The target is cytochrome c from Simonsiella muelleri.

Target sequence: MNKITLLILTALLAACSSGAGGEQGGAKGNISDSRTTAFKSFMPTFSDMRKMANGDMAFEPEAFKAKAAQFAKEAREPFEYFQNDPNGNGDALPVIWQKPAEFKAQQDKFFAAVDKLNTVAQTGKLDDIKVAVGDVGANCKACHESFRVAK

Starting minibinder: SSFTIAEVLEMMDDTQEELEMANMDEVGDPNASPATKRKYRRKKRRLRKELKKLKKMLKRLIEEAAAAQ

Structure prediction before any mutation:
Amino acid sequence: MNKITLLILTALLAACSSGAGGEQGGAKGNISDSRTTAFKSFMPTFSDMRKMANGDMAFEPEAFKAKAAQFAKEAREPFEYFQNDPNGNGDALPVIWQKPAEFKAQQDKFFAAVDKLNTVAQTGKLDDIKVAVGDVGANCKACHESFRVAK
Amino acid sequence: SSFTIAEVLEMMDDTQEELEMANMDEVGDPNASPATKRKYRRKKRRLRKELKKLKKMLKRLIEEAAAAQ
């Protein structure tokens, strides 16, 4: 079996776990790859904050503060790579570029939630932090529902 | 018919990303109905099963590669 056949088969089989993910993964240009890499880079940081907020991990106020500051930097990076990619856009839906004002409005809401989380993190008050983490999550969900291939 | 070790590692990475996205969606929906909470649990259970399947596949491929030495 040659490498070309294997790549095609891998893309098709990967779709079983994520729907169209294998095809989108195979049809990504450099812009799309860069935004995927940037999204991957902030997932561990947000995952730690989510676990501290929901009790799956011990809440450590100074550690949380450091994670929130790190996340505020990381969360902006993917959005430097949201130009339409002529070589393929991966999981990003065409509506992003058909209705750019709607995408920007959602992006602005996400950045506002991220910045508020960083501000609230400075207080060390877990109840307020839970709300702020939830608000970031709500913007993640809204973006996934409006601008990402359903999975 | 068979996947390489590198291909399985990529599928595991993709599956883990989907699981984290489901967790992000869930934390963003704290007032979800019981039906919606069950939907989140079902999706995460499916993704965890897939990850277990990929881990078993990876182990088998590593053992096969070692036996071919």
């Amino acid at each position: 079996m040659n490498k070309i056949t294997l790549l095609i088969l891998t893309a098709l089989l990967a779709a079983c776990s994520s729907g169209a993910g294998g095809e989108q993964g195979g049809a990504k240009g450099n812009i799309s790859d860069s935004r995927t890499t940037a999204f991957k880079s902030f997932m561990p940081t947000f995952s730690d904050m989510r676990k501290m907020a929901n009790g799956d991990m011990a809440f450590e106020p100074e550690a949380f503060k450091a994670k929130a500051a790190q996340f505020a930097k990381e969360a902006r990076e993917p959005f430097e790579y949201f130009q339409n990619d002529p070589n393929g856009n991966g999981d990003a839906l065409p509506v992003i570029w058909q209705k750019p004002a709607e995408f920007k409005a959602q992006q602005d809401k996400f950045f506002a939630a991220v910045d508020k989380l960083n501000t609230v993190a400075q207080t060390g008050k877990l109840d307020d932090i839970k709300v702020a983490v939830g608000d970031v999550g709500a913007n993640c969900k809204a973006c996934h529902e409006s601008f990402r291939v359903a999975k | 018919s068979s996947f390489t070790i590198a291909e399985v590692l990529e599928m595991m990475d993709d599956t883990q990303e989907e699981l984290e996205m489901a967790n992000m969606d869930e934390v963003g929906d704290p007032n979800a109905s019981p039906a919606t909470k069950r939907k989140y649990r079902r999706k995460k259970r499916r993704l965890r099963k897939e990850l277990k399947k990929l881990k078993k596949m990876l182990k088998r491929l590593i053992e096969e590669a070692a036996a071919a030495q």

All structures and binding effects described here are computed predictions, not measurements.

The binder's Met21, on its first helix, rests against target His144 and Arg148. What does M21I do?

Result: It comes out far ahead in the prediction and becomes the working design. Ile21 keeps His144 and trades Arg148 for target Met43. A stiffer, branched side chain probably fits this partly nonpolar patch more snugly.

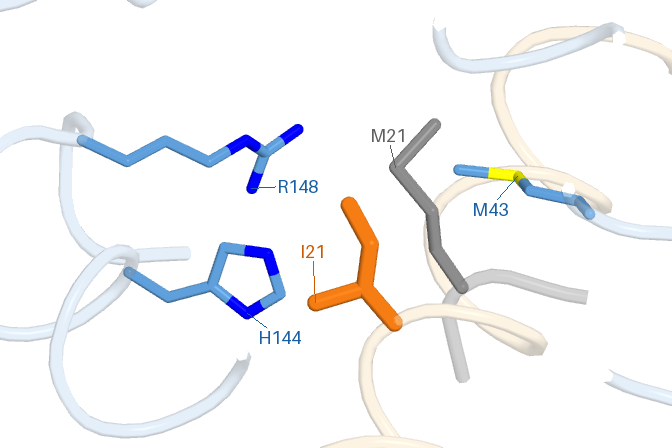
M21I near target Met43, His144 and Arg148, with old side chains gray, new ones orange and target residues blue. The close-ups each come from a single predicted structure, whose polar contacts are dashed; the discussion ignores those that don't recur across predictions.

Binder Asp25 touches target Lys141 and hydrogen-bonds to His144. How does D25Y fare?

Result: The prediction is about level, and the mutation is set aside. Tyr25 keeps both interactions and adds packing against His144, but losses elsewhere, including binder Glu18's salt bridge to target Lys151, may cancel the gain.

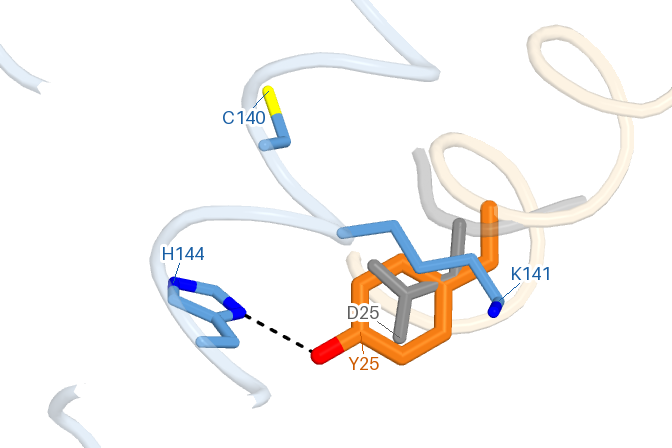
D25Y beside target Cys140, Lys141 and His144.

Binder Glu10 has no lasting target contact, while Asp29, in a loop, meets target Lys141. What follows from E10K with D29P?

Result: The pair comes out behind in the prediction. Lys10 finds no partner, and Pro29 only grazes target Ala138. The binder moves and loses salt bridges to target Lys40 and Arg50, perhaps because proline constrains the loop.

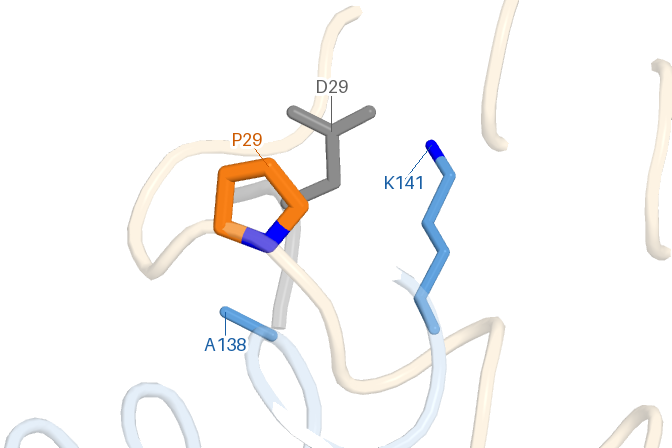
D29P near target Ala138 and Lys141.

Binder Val27 lies against target Phe46 and Arg50. What about a larger side chain, through V27F?

Result: Predicted binding hardly changes, so valine stays. Phe27 also reaches target Val133 and Gly134, but the binder repositions, which may offset the extra contact.

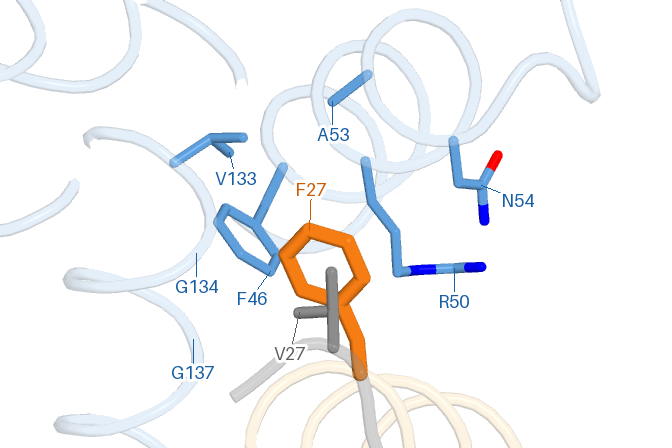
V27F among target Phe46, Arg50, Val133 and Gly134.

Binder Ala6 brushes target Leu12, Glu20 touches Met43 and forms a salt bridge with Arg50, and Asn23 leans on Arg50. How do A6R, E20I and N23L fare together?

Result: This step comes out far behind in the prediction. The binder cannot be placed reliably, so its contacts offer no explanation. Removing both polar neighbors of Arg50 is one possible cause.

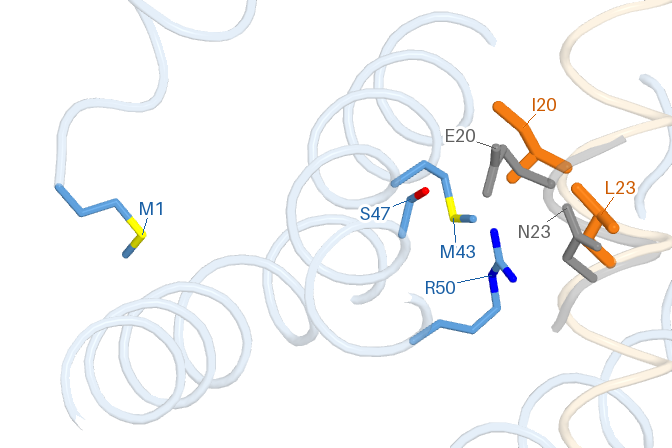
E20I and N23L with target Met43, Ser47 and Arg50.

Binder Glu18 pairs with target Arg148 and Lys151 near the like-charged Asp91, Asn23 touches Arg50, and Met24 nestles among Phe42, Met43, Phe46 and Cys140. What happens with E18D, N23E and M24L?

Result: The prediction puts this variant far behind. Asp18 keeps its salt bridges, Glu23 scarcely reaches Arg50, and Leu24 exchanges Phe42 for target His144. The binder shifts and loses salt bridges to target Lys40. Leucine may fit the hollow less well than flexible methionine, though its effect is not isolated.

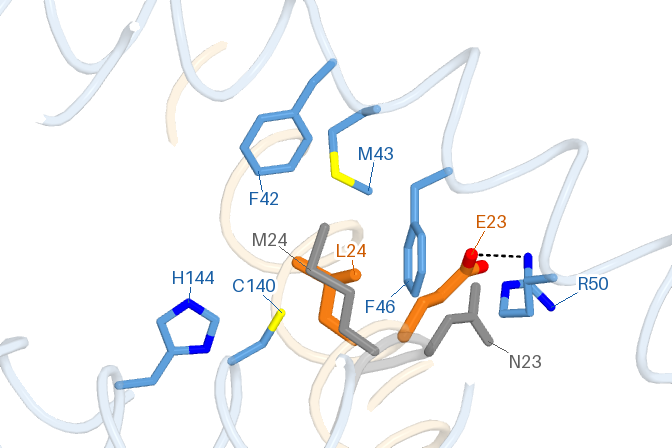
M24L and N23E near target Phe42, Met43, Phe46, Arg50 and Cys140.

Binder Glu18 and Glu20 form salt bridges to target Arg148 and Lys151, and to Arg50, respectively. Where do E18M and E20D lead?

Result: Together they come out behind in the prediction. Met18 retains only its packing against Lys151, and Asp20 touches target Met43 without bridging to Arg50. Losing charge pairs at both sites may be the cost.

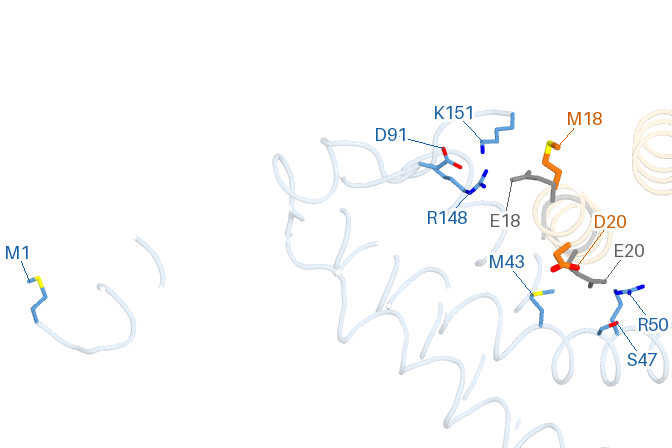
E20D and E18M with target Met43, Arg50, Arg148 and Lys151.

Binder Ala6 skims target Leu12, and Glu20 meets Met43 and Arg50. What if E20D is paired with A6S?

Result: The prediction is roughly even, and neither is kept. Ser6 has no stable contact, and Asp20 again gives up the Arg50 bridge as the binder moves. That bridge seems dispensable, which points toward E18M in the previous loss.

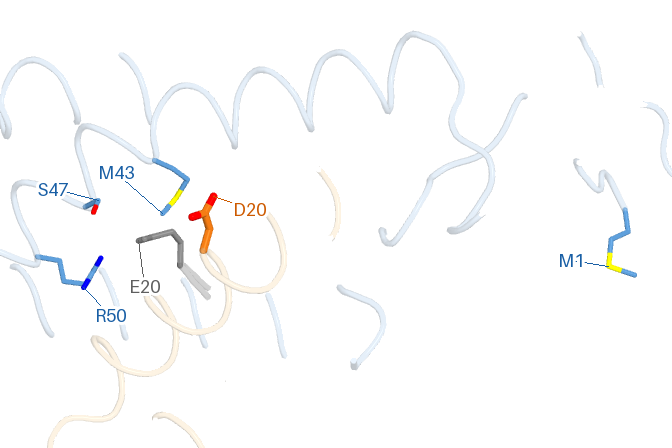
E20D near target Met43, Ser47 and Arg50.

Binder Asp13 forms a salt bridge with target Lys40, as Glu20 does with Arg50. What comes of D13T and E20A?

Result: Far behind is where the prediction places them. Thr13 still touches Lys40, but Ala20 loses hold of the target, and binder Asp14 and Glu17 also lose their Lys40 bridges. Weakening both regions at once probably matters.

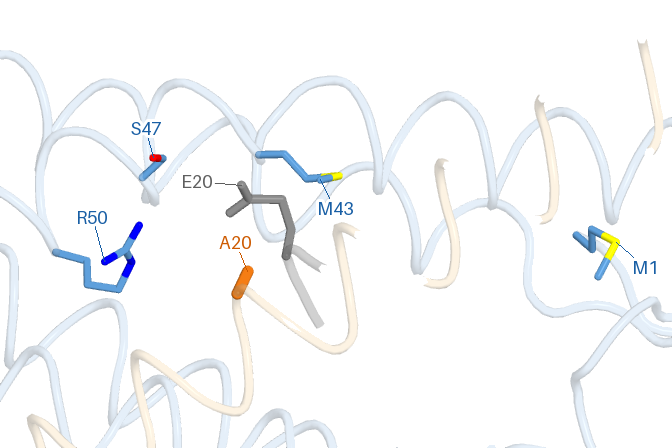
E20A near target Met43, Ser47 and Arg50.

Binder Glu10 has no regular partner on the target. What does E10K do alone?

Result: The prediction shows little difference, although Lys10 sits near the like-charged target Lys40. Glutamate stays, and D29P becomes the likelier cause of that earlier pair's loss.

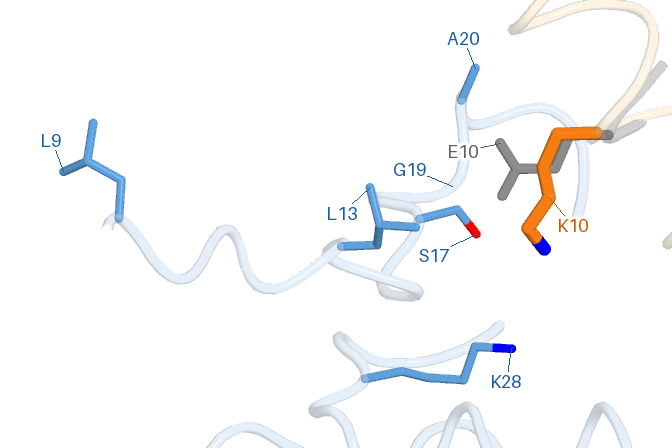
E10K with target Leu9, Leu13, Ser17 and Lys28.

Binder Asp13 and Glu17 both pair with target Lys40, Glu17 also touches Met43, and Asn23 meets Arg50. How do D13S, E17Y and N23L perform?

Result: They come out ahead in the prediction and all join the working design. With the binder repositioned, Ser13 hydrogen-bonds to Lys40, Tyr17 spreads across target Thr36, Phe39, Lys40 and Met43, and Leu23 lies along Arg50. The ring's broad packing plausibly repays the lost salt bridges, but no single mutation can be credited.

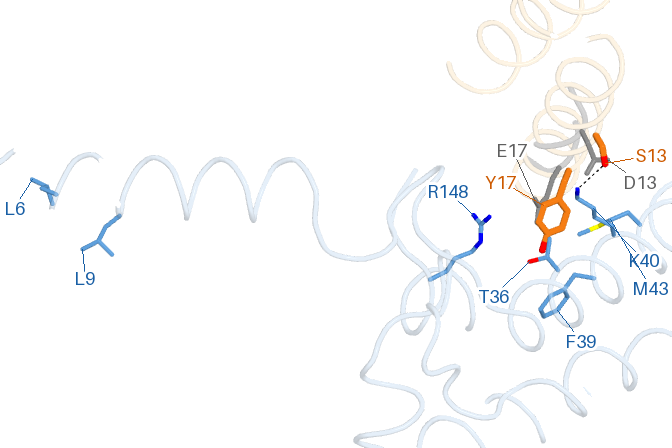
E17Y and D13S near target Thr36, Phe39, Lys40 and Met43.

In this working design, Glu20 still meets target Met43 and Arg50, and Asp25 meets Lys141 and His144. What do E20D and D25Y do here?

Result: The prediction has the pair ahead, and both are carried forward. Asp20 keeps only Met43, while Tyr25 lies against Lys141 and His144 and preserves the hydrogen bond. The binder resettles, bringing its Val27 onto target Val133. Neither mutation helped earlier, so the gain may depend on their combination or on the previous step.

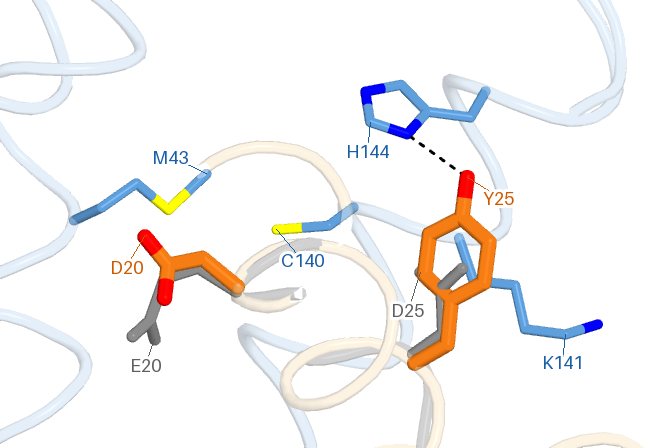
D25Y and E20D near target Met43, Lys141 and His144, with the old binder overlaid on the new pose.

Binder Ile21 now touches target His144, and Leu23 touches Arg50. What if they swap, through I21L and L23I?

Result: The swap comes out behind in the prediction. Leu21 adds target Met43 and Ile23 keeps Arg50, but binder Val27 slips off target Phe46. The contacts explain little, though side-chain branching may matter.

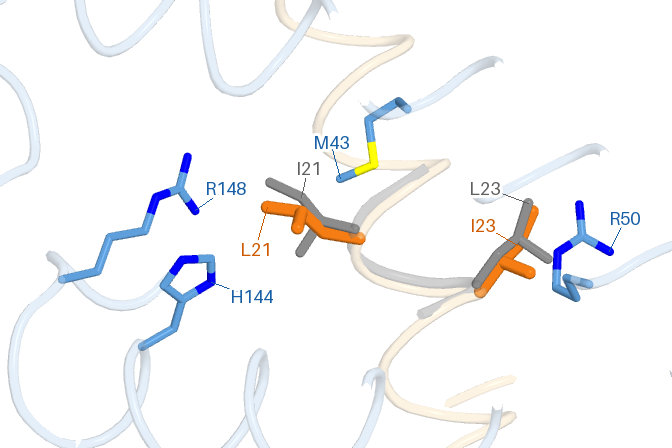
I21L and L23I with target Met43, Arg50 and His144.

What about I21G, which removes the binder side chain resting on target His144?

Result: This mutation comes out far behind in the prediction. Gly21 only skims target Met43, the binder moves, and its second helix loses the hydrogen bond from Lys43 to the backbone of target Lys151. Glycine likely leaves a gap and loosens the first helix.

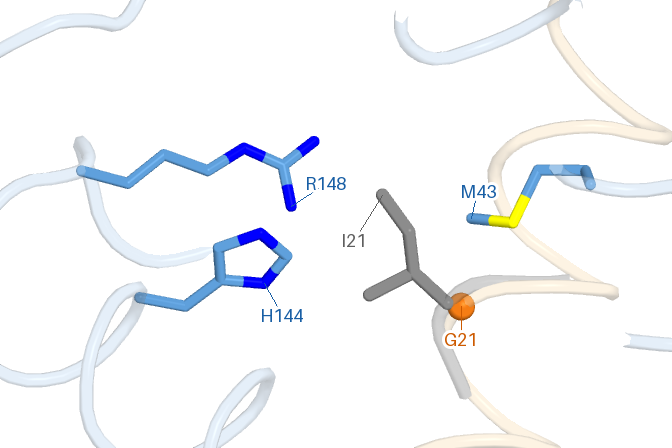
I21G near target Met43, His144 and Arg148.

Binder Leu23 touches target Arg50, Val27 meets Phe46, Arg50 and Val133, and Gly28 lightly contacts Gly134, Gly137 and Ala138. What do L23D, V27A and G28K bring?

Result: In the prediction, the trio lands far behind. Asp23 gains a salt bridge to Arg50 and Lys28 reaches target Gly137, Ala138 and Lys141, but Ala27 loses contact and binder Met24 leaves target Met43. Lost nonpolar packing, or crowding at position 28, may outweigh the additions.

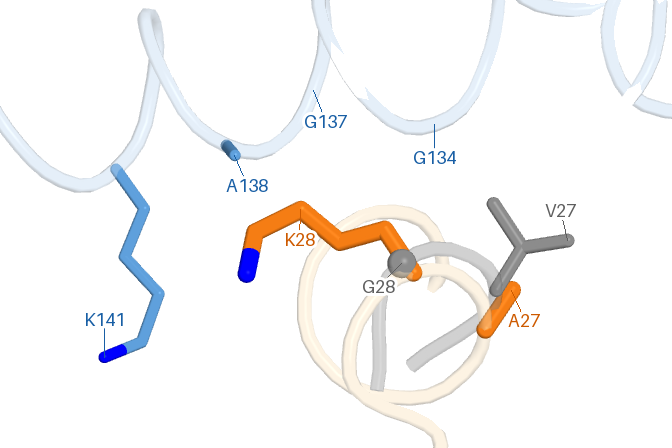
G28K and V27A near target Gly134, Gly137, Ala138 and Lys141, with the old binder overlaid on the new pose.

Binder Leu9 grazes target Ile8, Glu18 pairs with Arg148 and touches Lys151, and Val27 meets Phe46, Arg50 and Val133. How do L9M, E18D and V27M fare?

Result: These come out far behind in the prediction. In a shifted complex, Met9 has no lasting contact, Asp18 hardly reaches Arg148, and Met27 trades Phe46 for target Asn54. The lost salt bridge and Phe46 contact are both plausible causes.

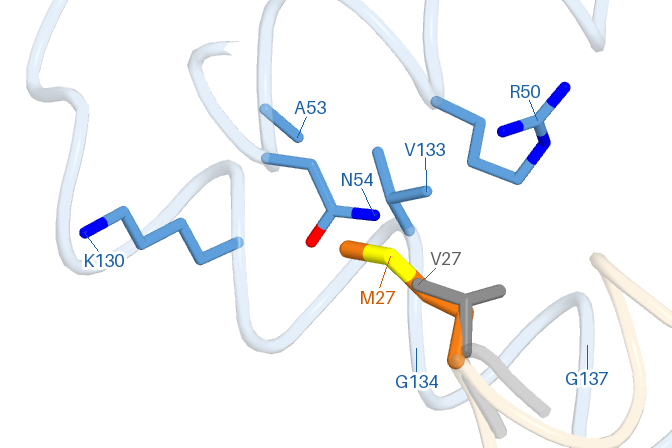
V27M near target Arg50, Asn54 and Val133.

Binder Ile5 makes no consistent target contact. What does I5Y do?

Result: The two designs are about level in the prediction, and isoleucine stays. The binder moves, but Tyr5 finds no partner either, suggesting this position contributes little.

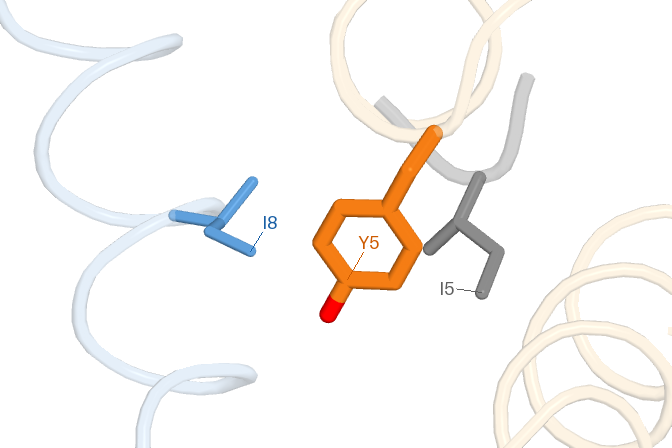
I5Y with target Ile8.

The best design overall carries D13S, E17Y, E20D, M21I, N23L and D25Y. It comes out far ahead of the start in the prediction, with a confidently modelled interface.

Final sequence: SSFTIAEVLEMMSDTQYELDIALMYEVGDPNASPATKRKYRRKKRRLRKELKKLKKMLKRLIEEAAAAQ

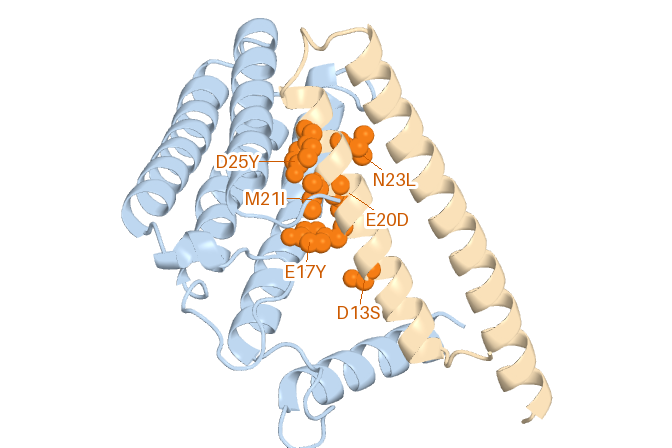
The final complex, with the target pale blue, the binder pale orange and side chains that differ from the start as orange spheres.

The predictions favor a binder helix that lays nonpolar side chains across target Met43, Phe46 and His144. Isoleucine at binder position 21 has the clearest support, alongside the retained Met24 and Val27, where phenylalanine is tolerated. Tyrosines at 17 and 25 extend the packing toward target Phe39 and Lys141, and Leu23 covers Arg50, though each is favored only in combination.

Around this core, the favored design keeps Ser13 and Asp14 for target Lys40, Glu18 for Arg148, and Asp20 against Met43, with no need for a salt bridge to Arg50. The predictions argue against glycine at binder position 21 and, less directly, against proline at 29, replacing Glu18 or Met24, or shrinking position 20 or 27 to alanine. Extra contacts alone do not reliably improve predicted binding.